The target was phosphoglycerate mutase from Desulfovibrio vulgaris. Its binding site comprised an exposed β-strand, the adjoining loops and a neighbouring helix, and was addressed with a minibinder of 63 residues.

Target sequence: MGVPTFETTDTPEKNASCAVILLRHAATTGGEGRAIGRTPLPLSPEGLRQAAALCKVMRQCRPAALYASPASRARDTLGPLLDECTVHLIDDMDEIDMGQWDGRTFDSIRQREPEQYNRRGRDMAHFRIPGGETFADVQRRVMTAVRHMAQGPRPAVCITHAGCLRVVACTLTRTPLEDLMSFRFSHLHGLAMTGPSSALHLEKADVTLEDLPSLL

Starting binder sequence: MITVEEFKKLKAGIKNIYINAEKGIFRVDYIDEKGKPHSLEGKLDPNKSMEQNTKELFNKFSK

A model of the two together, with the target as the first chain:
């Protein structure tokens, strides 16, 4: 009489292979052609649909930990999950501080500050936006935050920004930071990484919502 | 030192946890049983879970 049992001796966690998933926030309105760092922007109608789709996936496939940038557009991407889950707001995952450029159109910056605009174009990694950050600053703080998340419960999901994703992509692919703009991330697209927190490596370079069930 | 039951009540009132990993600090915003808001800031130990960091923060300020 052999009745199969439901007890399985699983490897400790299938989710333990993926450490951290970073996703760009949902689409916003009002930022086109502007230097957006810390300026708050509302989600667009498409962004609201994207947030709803994320919420549906996350209710079915819960990460072990949920983080977000403190920016309103990142929090709004989580929508009702903010009230249903413990969400850790992590300052280090905020977008590059655009300082005195924040909220201004790039056309206006180019016209009024052409020398500084052109210097940025020649040195994306180390040009300091007046009153703001360099992308080297962002890379340092973001990689510290990613390491922190990887030391916590796995897999972790973090809602963040394109700039943060780009600096992580540079780090994990050994791409010079000057070339960060070669990485492009659509809204709700991102990266997955795994490995020990001291030696994270890229698991998937273009994560979508459809990938989350297999990664969570 | 707060009890397991006291910690569960405090944890249930947590509204937000803010982390700055680069500066090594975190802040817990919570609402007590009487509906009064509080904000506690502490040093983040990167070798401990956030639950342990939070518990130790509550212990420090319960004395």
């Amino acid at each position: 009489m052999g009745v199969p049992t439901f007890e399985t001796t699983d490897t400790p966690e299938k989710n333990a292979s993926c450490a951290v998933i970073l996703l760009r926030h949902a689409a916003t309105t009002g930022g086109e052609g502007r230097a957006i760092g810390r300026t708050p922007l509302p989600l667009s109608p498409e962004g609201l649909r994207q947030a709803a789709a994320l919420c549906k996936v996350m209710r079915q496939c819960r990460p072990a930990a949920l983080y977000a940038s403190p920016a309103s557009r990142a929090r709004d991407t989580l929508g009702p999950l903010l009230d249903e889950c413990t969400v850790h707001l992590i300052d280090d995952m905020d977008e590059i501080d655009m300082g005195q450029w924040d909220g201004r159109t790039f056309d206006s910056i180019r016209q009024r500050e052409p020398e500084q605009y052109n210097r940025r174009g020649r040195d994306m990694a180390h040009f300091r936006i007046p009153g703001g950050e360099t992308f080297a600053d962002v890379q340092r703080r973001v990689m510290t935050a990613v390491r922190h998340m990887a030391q916590g419960p796995r897999p972790a999901v973090c809602i963040t920004h394109a700039g943060c994703l780009r600096v992580v992509a540079c780090t994990l692919t050994r791409t010079p930071l000057e070339d960060l703009m070669s990485f492009r991330f659509s809204h709700l697209h991102g990266l997955a990484m795994t490995g020990p927190s001291s030696a994270l490596h890229l698991e998937k370079a273009d994560v979508t919502l459809e990938d989350l069930p297999s990664l969570l | 030192m707060i009890t397991v039951e006291e910690f569960k009540k405090l944890k249930a009132g947590i509204k937000n946890i803010y982390i700055n990993a680069e500066k090594g600090i975190f802040r817990v915003d919570y609402i007590d049983e009487k509906g009064k808001p509080h904000s506690l800031e502490g040093k983040l130990d990167p070798n401990k879970s956030m639950e342990q960091n939070t518990k130790e923060l509550f212990n420090k300020f319960s004395k």

All structures and outcomes described here were computed, and none was confirmed by experiment. In the starting model, the binder's first strand paired with the target strand through backbone hydrogen bonds, from Ile17 to target Leu89 and from Ile19 to target Leu89 and Asp91. The following binder loop reached target Asp92 and the helix bearing Arg140, Arg141 and His148. Each mutant carried swaps in the binder and was compared with the incumbent, the best design up to that point.

In the presence of a swap of leucine 44 to histidine, predicted binding appeared diminished. This loop leucine had rested against target His148, and a polar ring may have replaced its aliphatic surface poorly. The mutant could not be placed reliably on the target, so its own contacts were unknown.

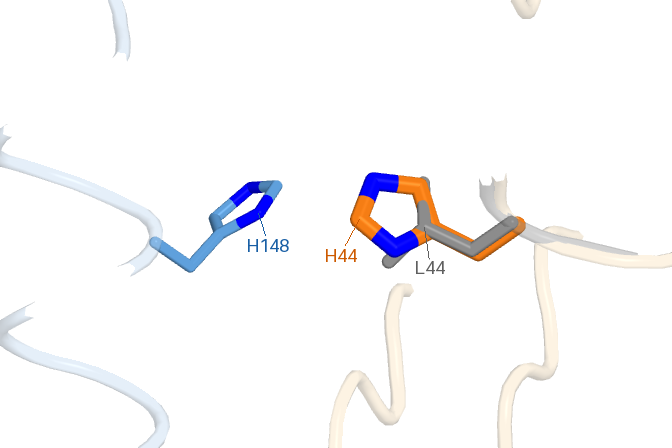
Leucine 44 (gray) to histidine (orange), overlaid on the incumbent's pose, with target His148 in blue. Throughout, dashed lines are the polar contacts of just the one model drawn; the text follows the consensus of the predictions, so the two can differ.

For the isoleucine 17 to alanine mutant, modelled binding probably deteriorated. No dependable arrangement of the complex emerged. Alanine could in principle have kept the backbone bond to target Leu89, which suggested that the isoleucine's packing against target His88 mattered.

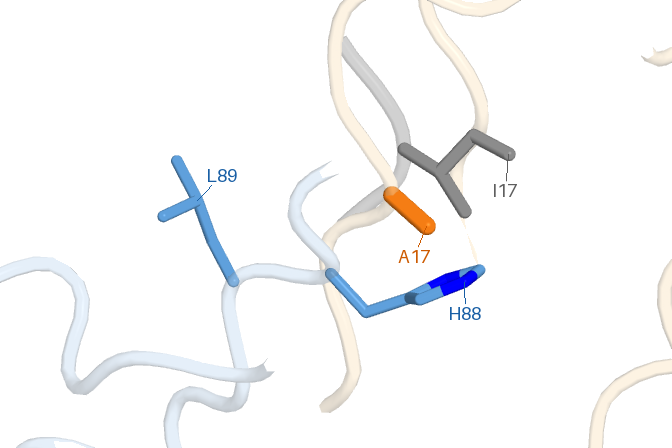
Isoleucine 17 to alanine, with target His88 and Leu89.

Swapping isoleucine 17 to tyrosine gave weaker computed binding. The binder's position became uncertain, but added bulk was apparently no substitute for the fit of isoleucine beside target His88.

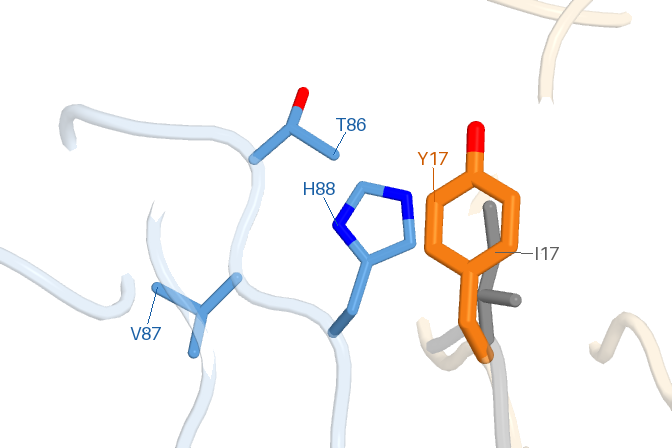
Isoleucine 17 to tyrosine, overlaid on the incumbent's pose, with target Thr86, Val87 and His88.

With asparagine 20 to histidine and glutamate 22 to glutamine together, predicted binding appeared reduced. Asn20 had lain against target Asp91, while Glu22 had formed a salt bridge with target Arg140 despite the nearby negative charge of Asp92. Neutralising it would remove both attraction and repulsion, but the complex was unresolved and neither swap could be blamed separately.

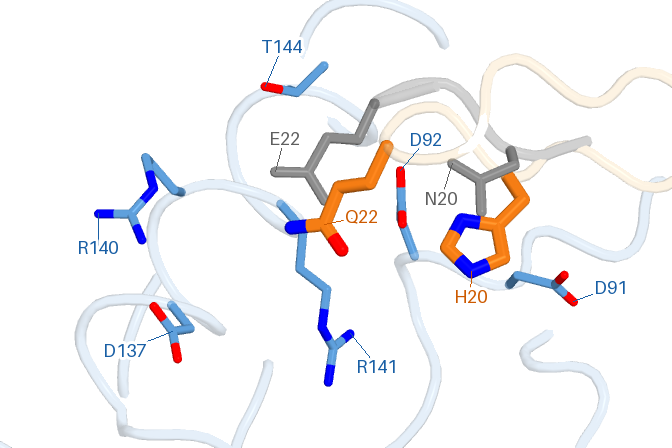
Asparagine 20 to histidine and glutamate 22 to glutamine, with target Asp91, Asp92, Arg140 and Arg141.

For the mutant combining isoleucine 17 to tyrosine with asparagine 20 to tyrosine, modelled binding probably worsened. Large rings replaced side chains that had met target His88 and Asp91, and no trustworthy placement resulted. The swap at position 17 had already been unfavourable alone, leaving its partner's role unclear.

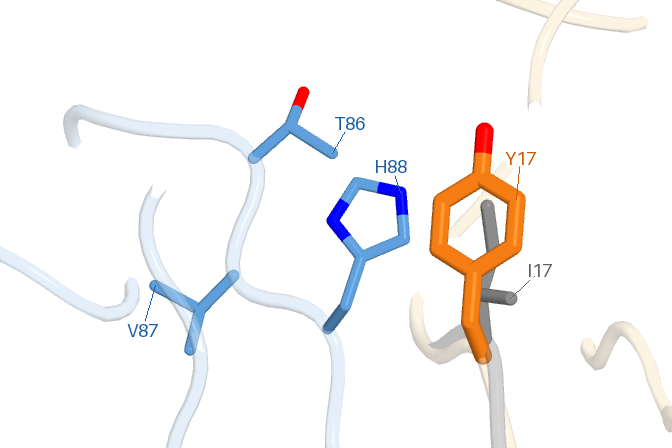
Isoleucine 17 to tyrosine in the double mutant, overlaid on the incumbent's pose, with target Thr86, Val87 and His88.

Computation for isoleucine 19 to glutamine indicated weaker binding. Ile19 had sat centrally in the paired strand, against target His88 and Ile90. Although the new contacts could not be established, a flexible polar residue plausibly offered less hydrophobic packing and less support for the strand.

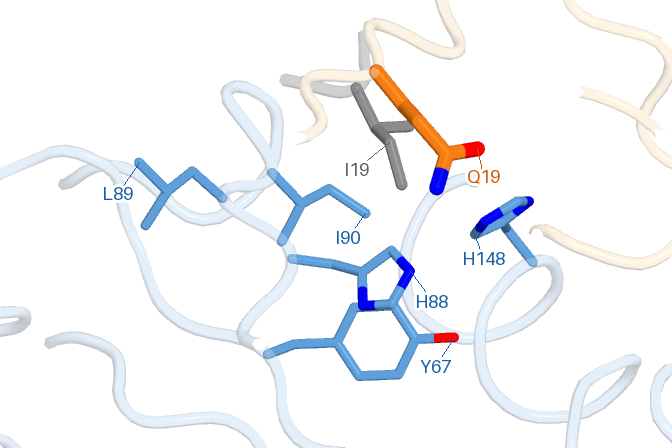
Isoleucine 19 to glutamine, overlaid on the incumbent's pose, with target Tyr67, His88, Leu89, Ile90 and His148.

In the presence of leucine 44 to alanine, predicted binding appeared diminished, and the binder had no well-defined position. Alanine was probably too short to reach target His148. Taken with the histidine mutant, this suggested that the starting design relied on leucine's size and character here.

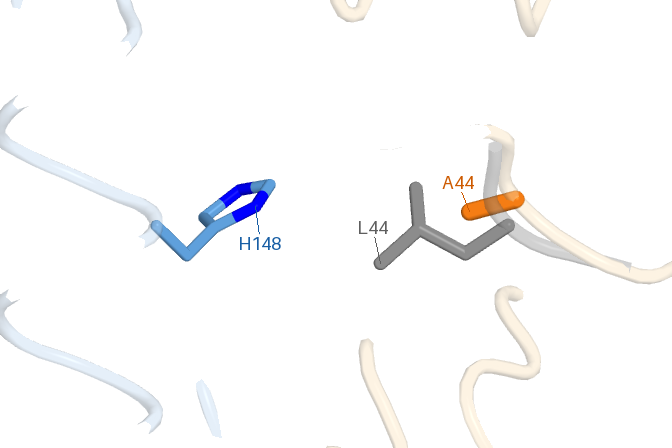
Leucine 44 to alanine, overlaid on the incumbent's pose, with target His148.

For the methionine 50 to isoleucine mutant, modelled binding probably declined. Met50 had extended from the binder's second helix to target His88. The new geometry was uncertain, but the shorter, β-branched isoleucine may have lacked that reach or suited the helix less well.

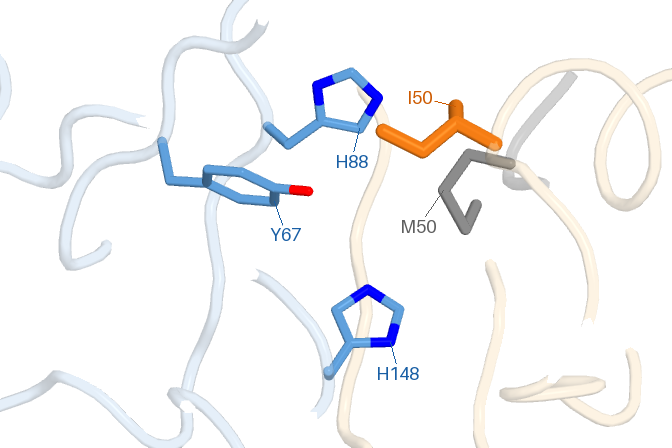
Methionine 50 to isoleucine, overlaid on the incumbent's pose, with target Tyr67, His88 and His148.

Glycine 42 to isoleucine, combined with leucine 44 to glutamine, gave weaker computed binding and no credible model of the complex. Gly42, in the third strand, had made no consistent target contact. Losing the leucine against target His148 could have sufficed, although crowding at position 42 was also possible.

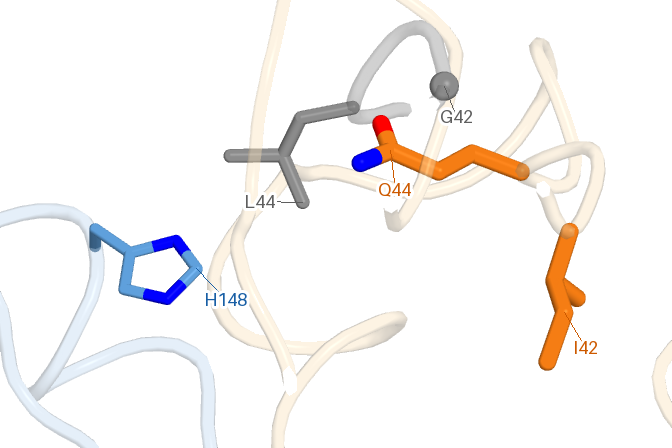
Glycine 42 to isoleucine and leucine 44 to glutamine, overlaid on the incumbent's pose, with target His148.

With asparagine 20 to tyrosine alone, predicted binding appeared reduced. The interface was too uncertain to interpret, though a small amide was plausibly a better neighbour for target Asp91 than a bulky ring.

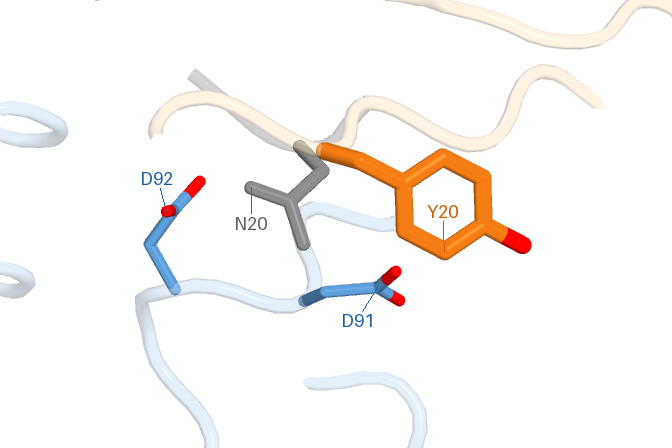
Asparagine 20 to tyrosine, overlaid on the incumbent's pose, with target Asp91 and Asp92.

For the isoleucine 17 to methionine mutant, modelled binding probably deteriorated, again without a reliable placement. Hydrophobicity alone thus seemed insufficient beside target His88. Alanine, tyrosine and methionine all lacked isoleucine's β-branching, which may have steadied the strand for pairing.

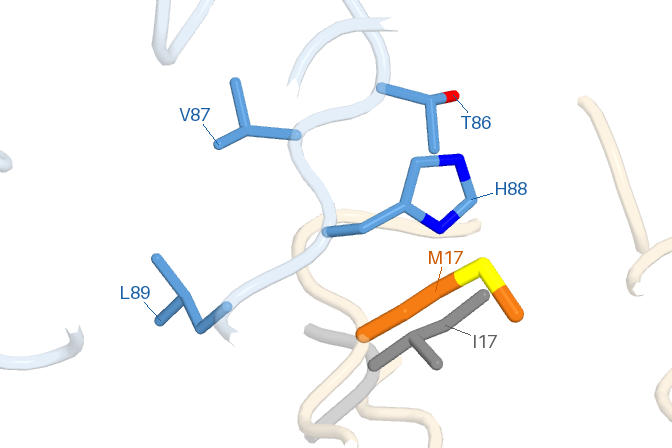
Isoleucine 17 to methionine, with target Thr86, Val87, His88 and Leu89.

Computation for alanine 21 to serine indicated weaker binding, leaving the starting design as the incumbent. This loop alanine had touched target His148 and bonded through its backbone to target Asp92. The mutant's contacts were indeterminate, but serine may have brought a hydroxyl into the interface without a partner or useful extra packing.

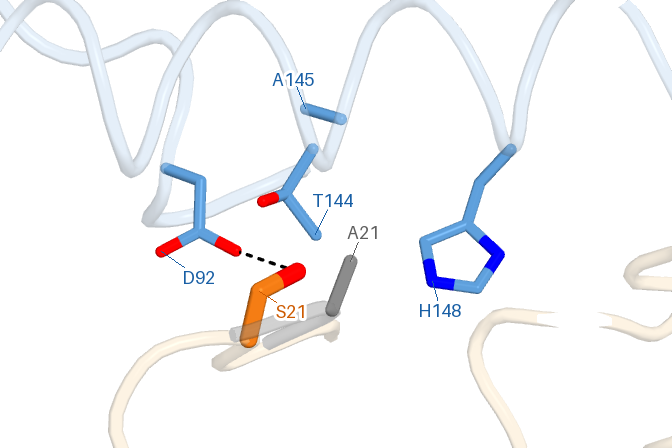
Alanine 21 to serine, with target Asp92, Thr144, Ala145 and His148.

In the presence of tyrosine 18 to phenylalanine and alanine 21 to methionine, predicted binding appeared enhanced, and this mutant became the incumbent. Phe18 lay against target Leu89 as the tyrosine had. Met21 kept the backbone bond to target Asp92 and the contact with His148, while adding packing against Asp92 and Thr144. Elsewhere, binder Ile17 gained a backbone hydrogen bond with target Val87, and binder Asn20 a hydrogen bond to target Asp91. The salt bridge from Glu22 to target Arg140 was lost, as was the contact of Leu44 with target His148. Fuller occupation of the space beside the target helix was a plausible explanation, but neither swap was tested alone.

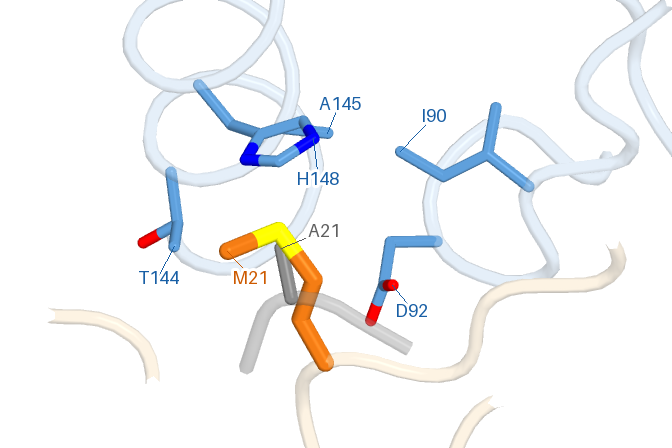
Alanine 21 to methionine, with target Ile90, Asp92, Thr144, Ala145 and His148.

For the methionine 21 to tyrosine mutant, modelled binding probably improved, and by a large margin. It became the incumbent, retaining Phe18. The tyrosine preserved the interactions with target Asp92 and His148 and exchanged Thr144 for Ile90 and Ala145. Its broad, rigid ring thus spanned the target's strand and helix, perhaps filling the gap better than alanine, serine or methionine could. The binder also shifted, bringing Phe18 against target Pro70 and restoring the salt bridge from Glu22 to target Arg140. The recently gained hydrogen bonds to target Val87 and Asp91 disappeared, along with a contact between binder Met50 and target His148.

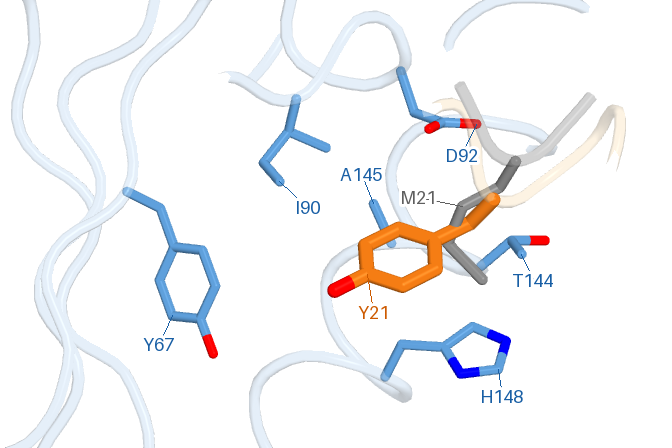
Methionine 21 to tyrosine, with target Ile90, Asp92, Thr144, Ala145 and His148.

Swapping asparagine 16 to isoleucine gave tighter computed binding, and the swap was carried forward. Both residues, in the first strand, lay against target Leu89. The binder shifted again, and Phe18 left target Pro70. The contacts alone did not explain the gain, although a hydrophobic, β-branched residue could have suited both the opposing leucine and the strand conformation better than an amide.

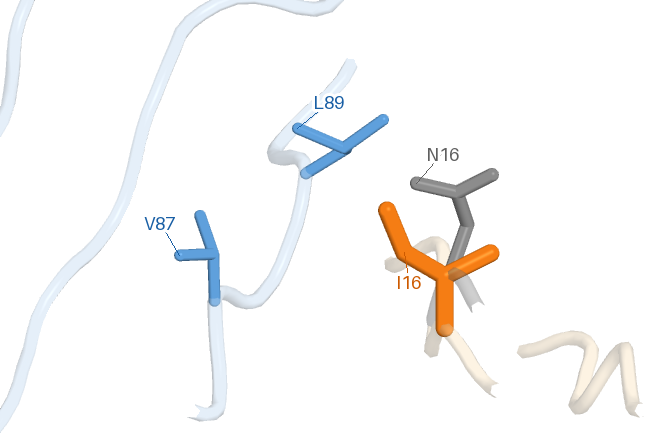
Asparagine 16 to isoleucine, with target Val87 and Leu89.

With glycine 13 to histidine and methionine 50 to glutamine together, predicted binding appeared greatly diminished, and the incumbent was retained. The loop glycine had only grazed target Leu82 and Asp83, and histidine found no lasting contact. Gln50 stayed against target His88 and added a hydrogen bond to it, but binder Ile19 lost its packing on that residue. The polar bond may have compensated poorly for hydrophobic contact, or the loop may have needed glycine's flexibility; the effects could not be separated.

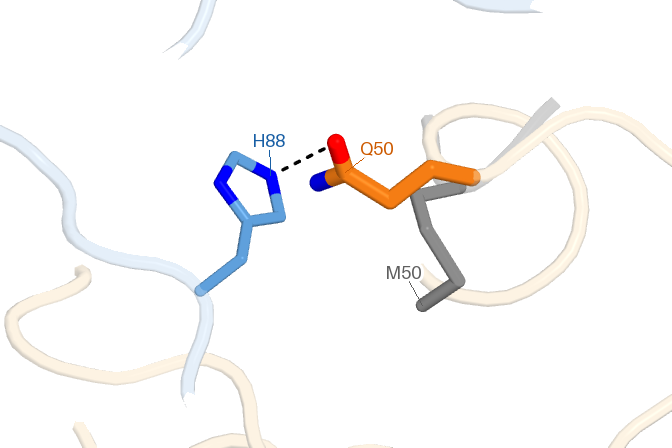
Methionine 50 to glutamine, with target His88.

The best design overall carried asparagine 16 to isoleucine, tyrosine 18 to phenylalanine and alanine 21 to tyrosine. Its predicted binding was far better than that of the start, and its interface was modelled with confidence.

Final binder sequence: MITVEEFKKLKAGIKIIFINYEKGIFRVDYIDEKGKPHSLEGKLDPNKSMEQNTKELFNKFSK

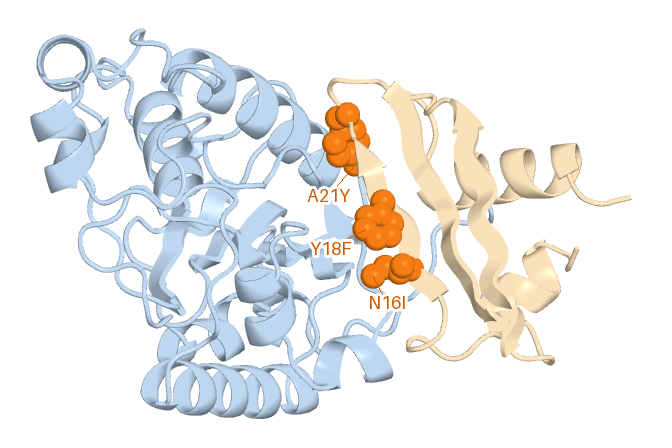
The final complex, with the target in pale blue, the binder in pale orange and side chains differing from the start as orange spheres.

Taken together, the predictions favoured a binder strand paired with the backbone of target Leu89 and Asp91, with hydrophobic side chains on both faces. On one face, binder Ile16 and Phe18 covered target Leu89, although phenylalanine's own contribution was never isolated. On the other, the β-branched Ile17 and Ile19 met target His88, supported by the long, nonpolar Met50. The clearest preference among the gains was for tyrosine at binder position 21, lying between target Ile90, Asp92, Ala145 and His148. Polar residues flanked it in the final model, with Asn20 hydrogen-bonded to target Asp91 and Glu22 paired with target Arg140, though one improved mutant had lacked that salt bridge.

The predictions disfavoured small, aromatic or unbranched replacements at position 17, glutamine at 19, tyrosine at 20, serine at 21 and isoleucine at 50. Histidine at 13 combined with glutamine at 50 was especially costly. Replacing Leu44 was also unfavourable in the starting design, even though it lay outside the final interface.